Reshaping an antibody interface against a RelE/ParE family toxin

The starting design was an antibody Fv, a pair of heavy and light variable domains, set against a type II toxin-antitoxin system toxin of the RelE/ParE family from candidate phyla bacteria. All structures here came from modelling, and the effects on binding were predicted by scoring the modelled interfaces, not measured.

Target sequence: MMKVSADKRIEQFLGKLPKEDKARVNRTVQFFKDKGFLLDERYLKKLTKSIWELRPGRVRLLFGVVNDEAVVVNGFIKKTQKTPKKEIDLALNRIKKYL

Starting design: VH: EVQLLESGPELVRLGASVKVSCKASGYTITDFYMYWVKQSHGKSLEWIGYIFPGTGDASYNQKFKGKATLTVDKSSSTAFMHLNSLTSEDSAVYYCARDGYFNWGFYGMEYWGQGTSVTVSS VL: DIVMTQAAPSVPVTPGESVSISCRSSKSLKNAAGYSNLYWFLQRPGQSPQLLIYRASDRYSGVPDRFSGSGSGTAFTLRISKVEAEDVGVYYCMQALSTPYTFGGGTKLDVK

Predicted complex (target, then binder):
């Protein structure tokens, strides 16, 4: 089972999601905990050398790996096909705190 | 609104098997892990394992491998735990417990069934 | 497996007094995000367990302010200020850092 944790700033983002989005996030993260990096590209994408993206429906969760644990550091609602650079940069900046 | 309704008390003989059910309502059973917990008289709670009803994949505490089998029937929104080869040490109350939203940062074992008493007699 | 220890099996208390319940783990419960995967449950007589505290110190929705959790790493405390009659029951700590998840032995709050 892959270990997952989150930066405290993610709590508010997740708490404000509509019920259906919350359920989809929960399911996708549970799939990731079970399958790890074997999870297919519908759900999991590598964005940079150090930042990954989980893709539950319209929600995007950006994480880095710290001591074999995925630490979610950014979350947002998808508005374009390509992940905005600002969201990747925010994740890169936040992940430094955990390295 | 979320409820987990477990099956009624069981009185069973040594060496027999028992199947405990946990019917989920108020949410979609395939969205959350379901955990099972044992509570023997005079002892603490023991985590048996989990099942992810979305895939049917189960994982077990090593102590309960070969003793317990976890399954789910999606159509009835019901999780099951099967205990085989019963001994007096299997006499306990058994709980199902639903994982919480975002247990990777928030809640865990947020909703519990009422418990099923299993008594193994000779 | 991570061993969870609640050294006091029972704590007597008079309504209106404050009480602390201790829990220790055999390994640090801190995850990579820096918080401890430590939970507190209350099991009232004849009832199933109910969640009180998550992340060592965060109150679950609807839990009164008189319940507070503290500690980090391997040592944790549940404090109940101004104990009420309805607080009677057994308090369990649980770790969820790694499987198998494990519980402390429980501490009975014996309201006199």
């Amino acid at each position: 089972m892959m270990k997952v944790s989150a930066d405290k700033r993610i709590e508010q983002f997740l708490g404000k999601l509509p019920k259906e989005d919350k359920a989809r996030v929960n399911r996708t993260v549970q799939f990731f905990k079970d399958k790890g990096f074997l999870l297919d590209e519908r759900y999991l994408k590598k964005l940079t050398k150090s930042i990954w993206e989980l893709r539950p429906g319209r929600v995007r969760l950006l994480f880095g790996v710290v001591n074999d644990e995925a630490v979610v550091v950014n979350g947002f609602i998808k508005k374009t096909q390509k992940t905005p650079k600002k969201e990747i940069d925010l994740a890169l900046n936040r992940i430094k705190k955990y390295l | 609104e979320v409820q987990l309704l477990e099956s009624g008390p069981e009185l069973v003989r040594l060496g027999a098997s028992v199947k405990v059910s946990c019917k989920a309502s108020g949410y979609t059973i395939t969205d959350f892990y379901m955990y099972w917990v044992k509570q023997s008289h005079g002892k603490s709670l023991e985590w048996i394992g989990y099942i992810f009803p979305g895939t049917g994949d189960a994982s077990y505490n090593q102590k309960f491998k070969g003793k317990a089998t976890l399954t789910v029937d999606k159509s009835s929104s019901t999780a099951f735990m099967h205990l085989n080869s019963l001994t007096s040490e299997d006499s306990a109350v058994y709980y199902c417990a639903r994982d919480g939203y975002f247990n990777w940062g928030f809640y865990g074992m947020e909703y519990w069934g009422q418990g099923t008493s299993v008594t193994v007699s000779s | 497996d991570i061993v969870m220890t609640q050294a006091a099996p029972s704590v007597p208390v008079t309504p209106g007094e404050s009480v602390s319940i201790s829990c220790r783990s055999s390994k640090s419960l801190k995850n990579a995000a820096g918080y401890s995967n430590l939970y507190w449950f209350l099991q009232r007589p004849g009832q199933s367990p109910q969640l009180l505290i998550y992340r060592a110190s965060d109150r679950y929705s609807g839990v009164p302010d008189r319940f507070s959790g503290s500690g980090s790493g391997t040592a944790f405390t549940l404090r109940i200020s101004k104990v009420e009659a309805e607080d009677v029951g057994v308090y369990y700590c649980m770790q969820a850092l790694s499987t198998p998840y494990t519980f402390g032995g429980g501490t009975k709050l014996d309201v006199k």

Antibody residues carry the prefix H: or L: and are numbered sequentially along each chain; target residues have no prefix.

CDR-H3 lay against a largely hydrophobic patch, where H:Phe102 met Leu14, Lys22 and Val25, and H:Trp104 met Val4, Ala6, Leu14, Val29, Leu61 and Val72. CDR-H1 and CDR-H2 followed the helix bearing Asn26, Gln30 and Asp34. The light chain touched Ser5, Val66 and Glu69, and L:Arg55 formed a salt bridge with Glu11. Each step made two swaps in the current lead, the best design up to that point.

Step 1 changed H:Phe32 to His and L:Tyr35 to Asp. The phenylalanine, in CDR-H1, had rested on Asn26, while the tyrosine, in CDR-L1, only grazed Ser5 and Ala6. The variant ranked about level with the start and was set aside. L:Asp35 formed a salt bridge with Lys8, but H:His32 hardly reached Asn26, so a gain may have offset a loss.

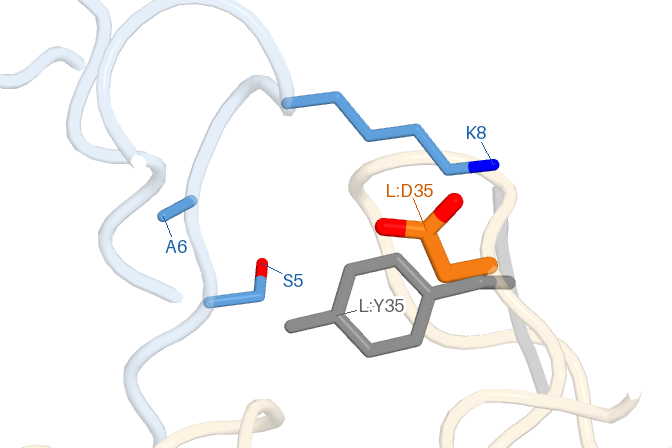
L:Tyr35 to Asp near Ser5, Ala6 and Lys8, with the old side chain gray, the new one orange and target residues blue. Dashes in these pictures mark polar contacts in a single prediction; a bond that most other predictions lack is treated as absent in the text.

Step 2 swapped H:Asp31 to Ile and H:Tyr33 to His in CDR-H1. The aspartate had paired with Arg27, and the tyrosine had lain against Gln30. The ranking hardly moved, and the lead stayed. H:Ile31 gave up the salt bridge for packing on Ala23 and kept the backbone hydrogen bond to Asn26, while H:His33 hydrogen-bonded to Gln30. These looked like roughly even trades.

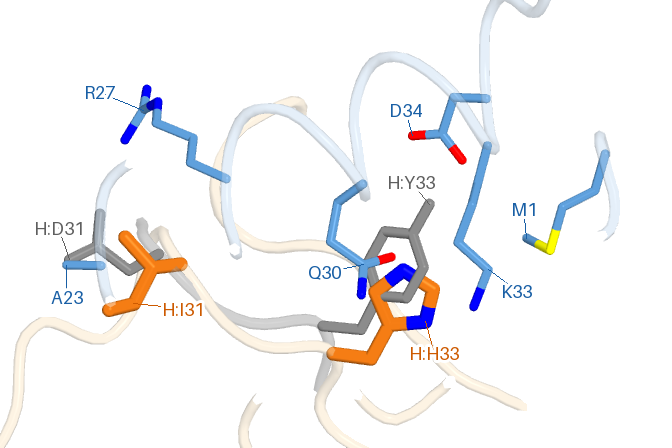
H:Asp31 to Ile and H:Tyr33 to His, shown with Ala23, Arg27, Gln30 and Asp34.

In step 3, H:Phe106 went to Lys and L:Tyr35 to Phe. The CDR-H3 phenylalanine had packed against Glu11, and the tyrosine had skimmed Ser5 and Ala6. This design ranked higher and became the current lead. Neither new side chain did much directly: H:Lys106 just brushed Glu11, and L:Phe35 brushed Ala6 and Lys8. Elsewhere, CDR-H2 gained contacts with Asp34, including a hydrogen bond from H:Thr55. Lysine may suit an acidic neighbor better than phenylalanine does, but the local contacts did not explain the gain.

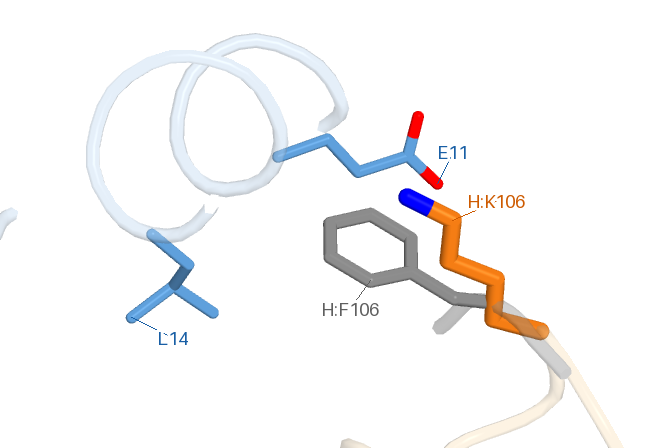
H:Phe106 to Lys beside Glu11 and Leu14.

Step 4 combined H:Asn103 to Asp with L:Ala32 to Tyr. The CDR-H3 asparagine had been in faint contact with Lys33. The CDR-L1 alanine had sat against Val66 and Glu69, with a backbone hydrogen bond to the latter. The pair ranked far lower and was dropped. No reliable binding pose emerged, so new contacts could not be read. Tyrosine may have been too large for the alanine's place, though the added charge could also have contributed.

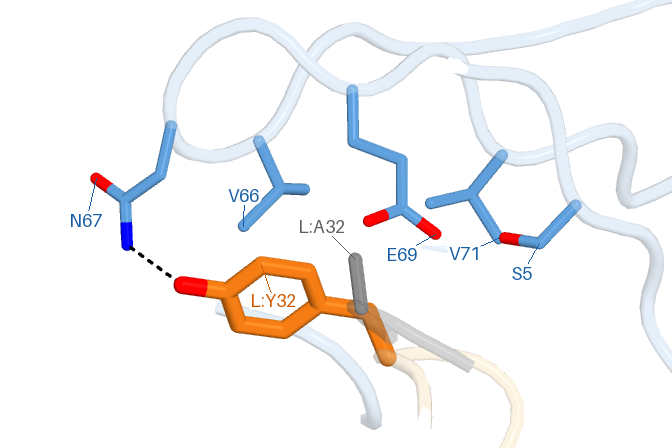
L:Ala32 to Tyr, with Ser5, Val66, Glu69 and Val71.

Step 5 took H:Tyr50 to Trp and H:Phe102 to Ser. The tyrosine, in CDR-H2, had touched Met1, and the phenylalanine had covered Leu14, Lys22 and Val25. The result ranked far below the current lead, and its placement on the target was uncertain. Serine could not supply the ring's hydrophobic surface, a plausible cause, although the bulkier tryptophan was not tested separately.

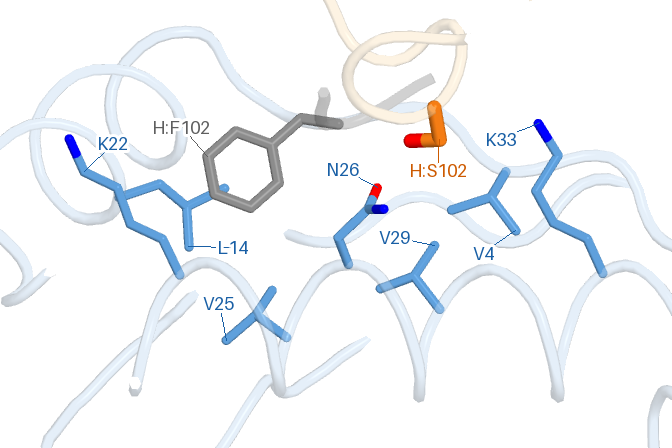
H:Phe102 to Ser among Leu14, Lys22, Val25 and Asn26.

Step 6 changed H:Tyr50 to Arg and H:Gly54 to Val, both in CDR-H2, where the old residues had contacted Met1 and, marginally, Phe31. The design ranked about the same and was not kept. H:Arg50 still lay against Met1, and H:Val54 reached Arg27. H:Tyr33 gained a hydrogen bond to Asp34 as H:Thr55 lost one, suggesting that contacts had been redistributed with little net benefit.

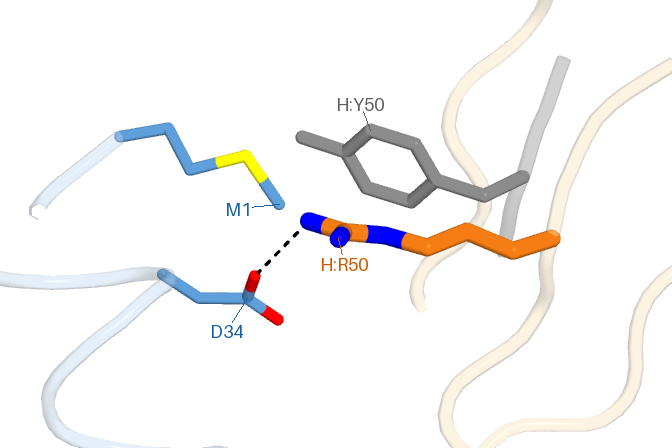
H:Tyr50 to Arg near Met1 and Asp34.

Step 7 again swapped H:Tyr50, the neighbor of Met1, to Arg, now with H:Tyr101 to Phe. This CDR-H3 tyrosine had packed on Lys22 and Asn26 and hydrogen-bonded to the Lys22 backbone. The variant ranked far lower. H:Arg50 kept its Met1 contact, and H:Phe101 packed on Lys22, Ala23 and Asn26 but lacked the hydrogen bond. CDR-H2 also lost contacts with Asp34. Since the arginine had been tolerated in step 6, the missing hydroxyl was the likelier cause, though not a proven one.

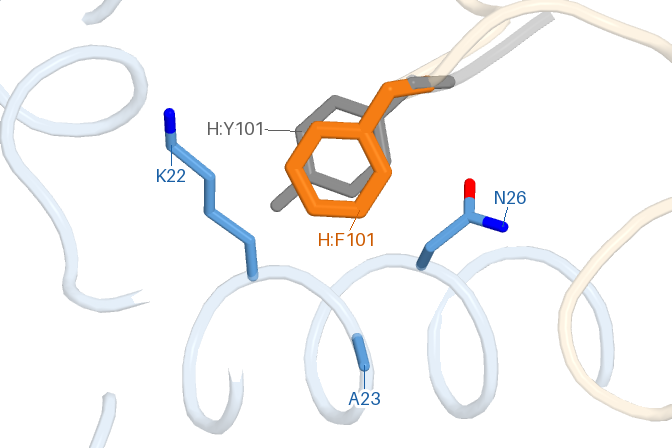
H:Tyr101 to Phe beside Lys22, Ala23 and Asn26.

Step 8 changed H:Gly105 to Leu in CDR-H3 and L:Gly34 to Arg in CDR-L1. Neither glycine had made a lasting contact with the target. The design ranked higher, and both swaps were carried forward. H:Leu105 packed against Ala6 and Glu11, and L:Arg34 hydrogen-bonded to the backbone of Lys97. H:Asn103 also gained a hydrogen bond to Lys33, while some CDR-H1 and CDR-H2 packing was lost. Reaching unused surface probably helped, but the two contributions could not be separated.

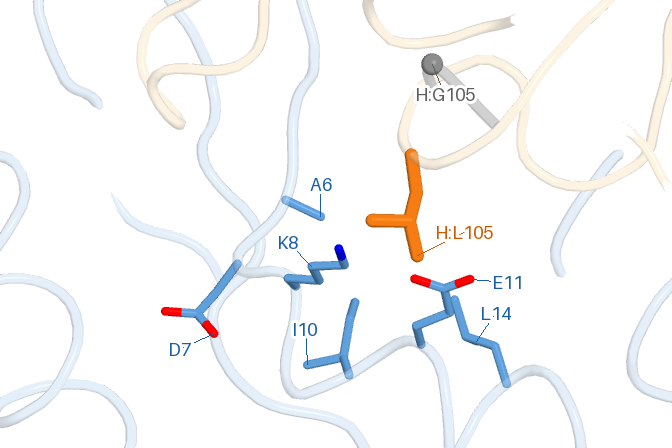
H:Gly105 to Leu near Ala6 and Glu11, with the old binder laid onto the new pose.

In step 9, H:Asp57 went to Ser and L:Leu97 to Gln. The CDR-H2 aspartate had stood close to the like-charged Asp34, and the CDR-L3 leucine had scarcely touched Lys3. The ranking was essentially unchanged, as was the lead. H:Ser57 hydrogen-bonded to Asp34, and L:Gln97 stayed at the margin. Relieving the apparent repulsion brought no evident reward, perhaps because water already screened it.

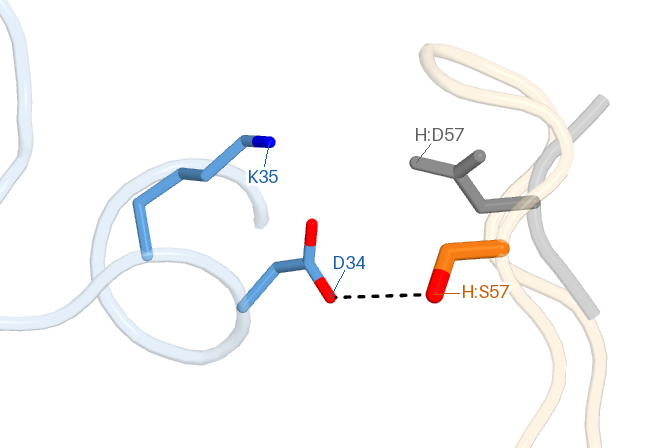
H:Asp57 to Ser beside Asp34 and Lys35.

Step 10 paired H:Asp57 to Ser, again next to Asp34, with H:Trp104 to Ile. The tryptophan had spanned Val4, Ala6, Ile10, Leu14, Val29 and Val72. This variant ranked lower. The serine made the same hydrogen bond as before, but H:Ile104 reached only Val4, Ala6 and Val29. With the serine tolerated in step 9, the loss most likely came from underfilling the hydrophobic patch.

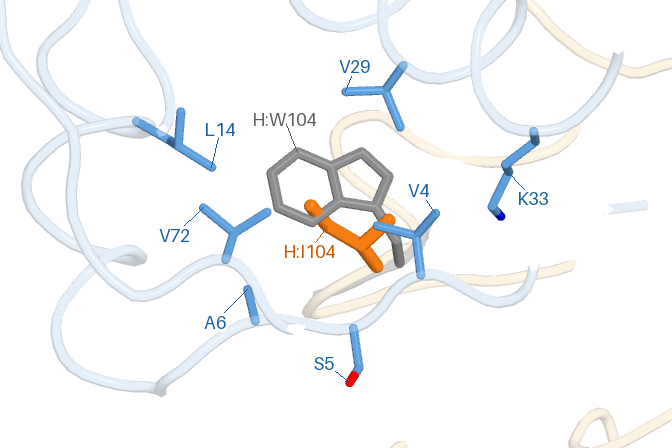
H:Trp104 to Ile among Val4, Ala6, Leu14, Val29 and Val72.

Step 11 swapped H:Phe52 to Tyr and L:Leu97 to Gln. The CDR-H2 phenylalanine had leaned on Gln30, and the leucine had grazed Lys3. The design ranked alongside the current lead without replacing it. H:Tyr52 made only a glancing contact with Arg27, and L:Gln97 with Lys3, suggesting that the ring's packing on Gln30 had been worth little.

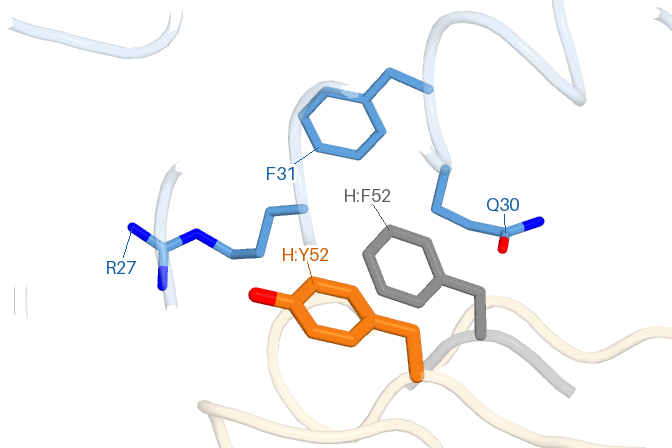
H:Phe52 to Tyr, with Arg27, Gln30 and Phe31.

Step 12 took H:Phe52 to Asn and H:Leu105 to Gln. The old residues had packed on Gln30 and on Ala6 and Glu11, respectively. Ranking higher, this design became the current lead. H:Asn52 hydrogen-bonded to Asp34, while H:Gln105 preserved the leucine's packing and added a hydrogen bond to Glu11. H:Tyr33 also gained a backbone hydrogen bond to Gln30. Both swaps put an amide donor beside a carboxylate, a likely benefit, though neither was tested alone.

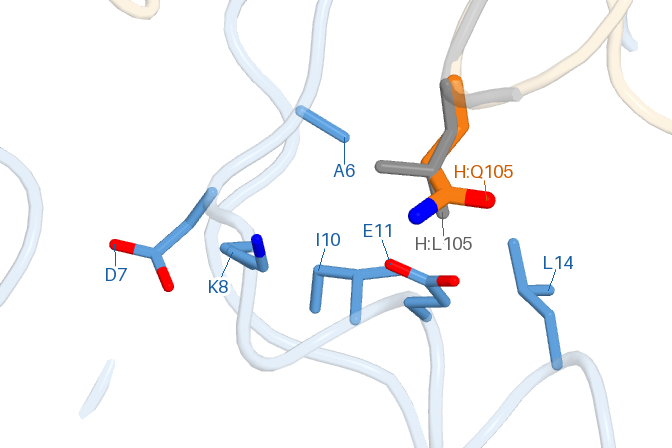
H:Leu105 to Gln near Ala6, Lys8 and Glu11.

Step 13 combined H:Asp31 to Met with L:Ala32 to Tyr. The aspartate had formed a salt bridge with Arg27 and backbone hydrogen bonds to Asn26 and Gln30; the alanine still sat against Val66 and Glu69. The variant ranked far lower, and modelling gave no dependable pose. Isoleucine had been tolerated at H:31, whereas both designs with L:Tyr32 had fared badly, so crowding by the tyrosine seemed the better explanation.

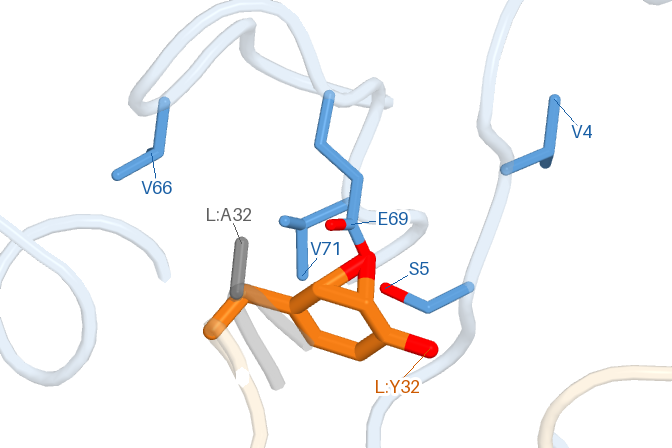
L:Ala32 to Tyr beside Val4, Ser5, Val66 and Glu69.

Step 14 changed H:Asn52 to Tyr and H:Trp104 to Ile. The asparagine had bonded to Asp34, and the tryptophan had covered the patch that included Leu14, Val29 and Val72. The design ranked much lower. H:Tyr52 lay on Gln30 without the Asp34 bond, and H:Ile104 touched only Ser5 and Ala6. Hydrogen bonds from H:Tyr33 and H:Asn103 also disappeared. Weakening the hydrophobic core and its polar surroundings together probably made this drop larger than that of step 10.

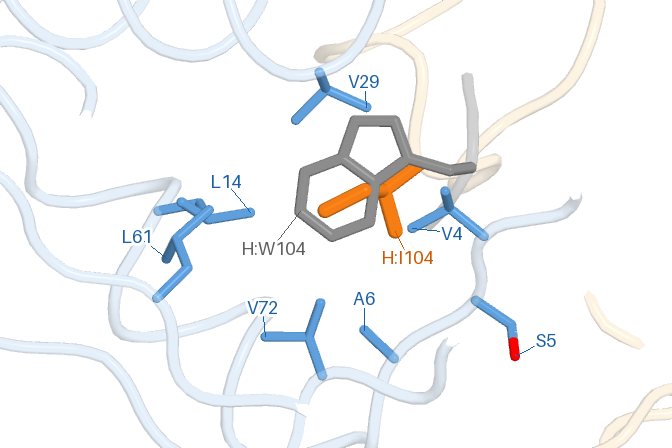
H:Trp104 to Ile, shown with Ser5, Ala6, Leu14, Val29, Leu61 and Val72.

Step 15 swapped H:Asp57 to Ser and H:Tyr101 to Glu. In the current lead, the aspartate formed a salt bridge with Lys35, and the tyrosine packed on Lys22 and Asn26. The pair ranked lower and was not kept. H:Ser57 had no persistent contact. H:Glu101 made a salt bridge with Lys22 but left Asn26, which also lost its backbone hydrogen bond with H:Asp31. The new charge pair apparently did not repay the loss of the ring and the Lys35 bridge.

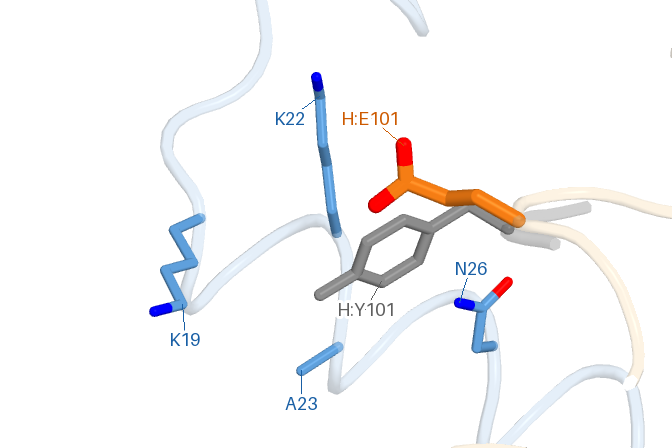
H:Tyr101 to Glu near Lys19, Lys22 and Asn26.

The best design overall was that of step 12, which ranked far higher than the start and had a confidently predicted interface. It differed from the start by H:Phe52 to Asn, H:Gly105 to Gln (by way of Leu), H:Phe106 to Lys, L:Gly34 to Arg and L:Tyr35 to Phe.

Final design: VH: EVQLLESGPELVRLGASVKVSCKASGYTITDFYMYWVKQSHGKSLEWIGYINPGTGDASYNQKFKGKATLTVDKSSSTAFMHLNSLTSEDSAVYYCARDGYFNWQKYGMEYWGQGTSVTVSS VL: DIVMTQAAPSVPVTPGESVSISCRSSKSLKNAARFSNLYWFLQRPGQSPQLLIYRASDRYSGVPDRFSGSGSGTAFTLRISKVEAEDVGVYYCMQALSTPYTFGGGTKLDVK

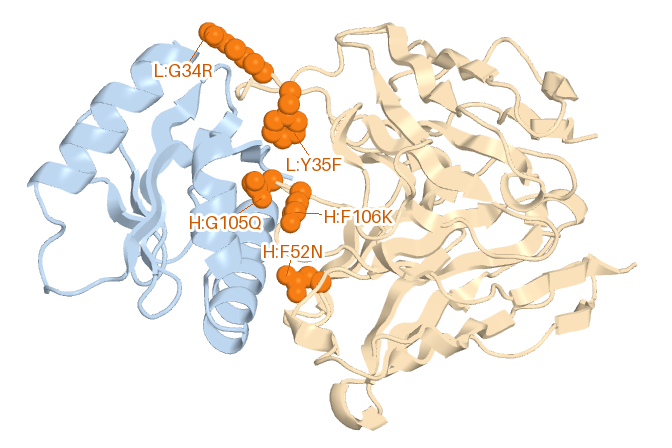
The whole final complex, with the target pale blue, the binder pale orange and side chains that differ from the start as orange spheres.

Against this target, the predictions favored large aromatic side chains at the heart of CDR-H3: H:Trp104 on the patch around Val4, Leu14, Val29 and Val72, H:Phe102 against Leu14 and Val25, and H:Tyr101, hydroxyl included, beside Lys22 and Asn26. Around this core they favored hydrogen-bond donors, with H:Asn52 facing Asp34, H:Gln105 facing Glu11 and L:Arg34 reaching the Lys97 backbone. A small residue appeared to suit L:32, against Val66 and Glu69, while H:31, H:33 and L:97 tolerated change.

The designs predicted to fare worst had smaller side chains at H:102 or H:104, lacked the tyrosine at H:101, or carried a bulky ring at L:32, so these are the swaps to avoid. Because swaps always came in pairs, each preference remains an inference, best supported at H:104, H:101 and L:32, where the pattern recurred.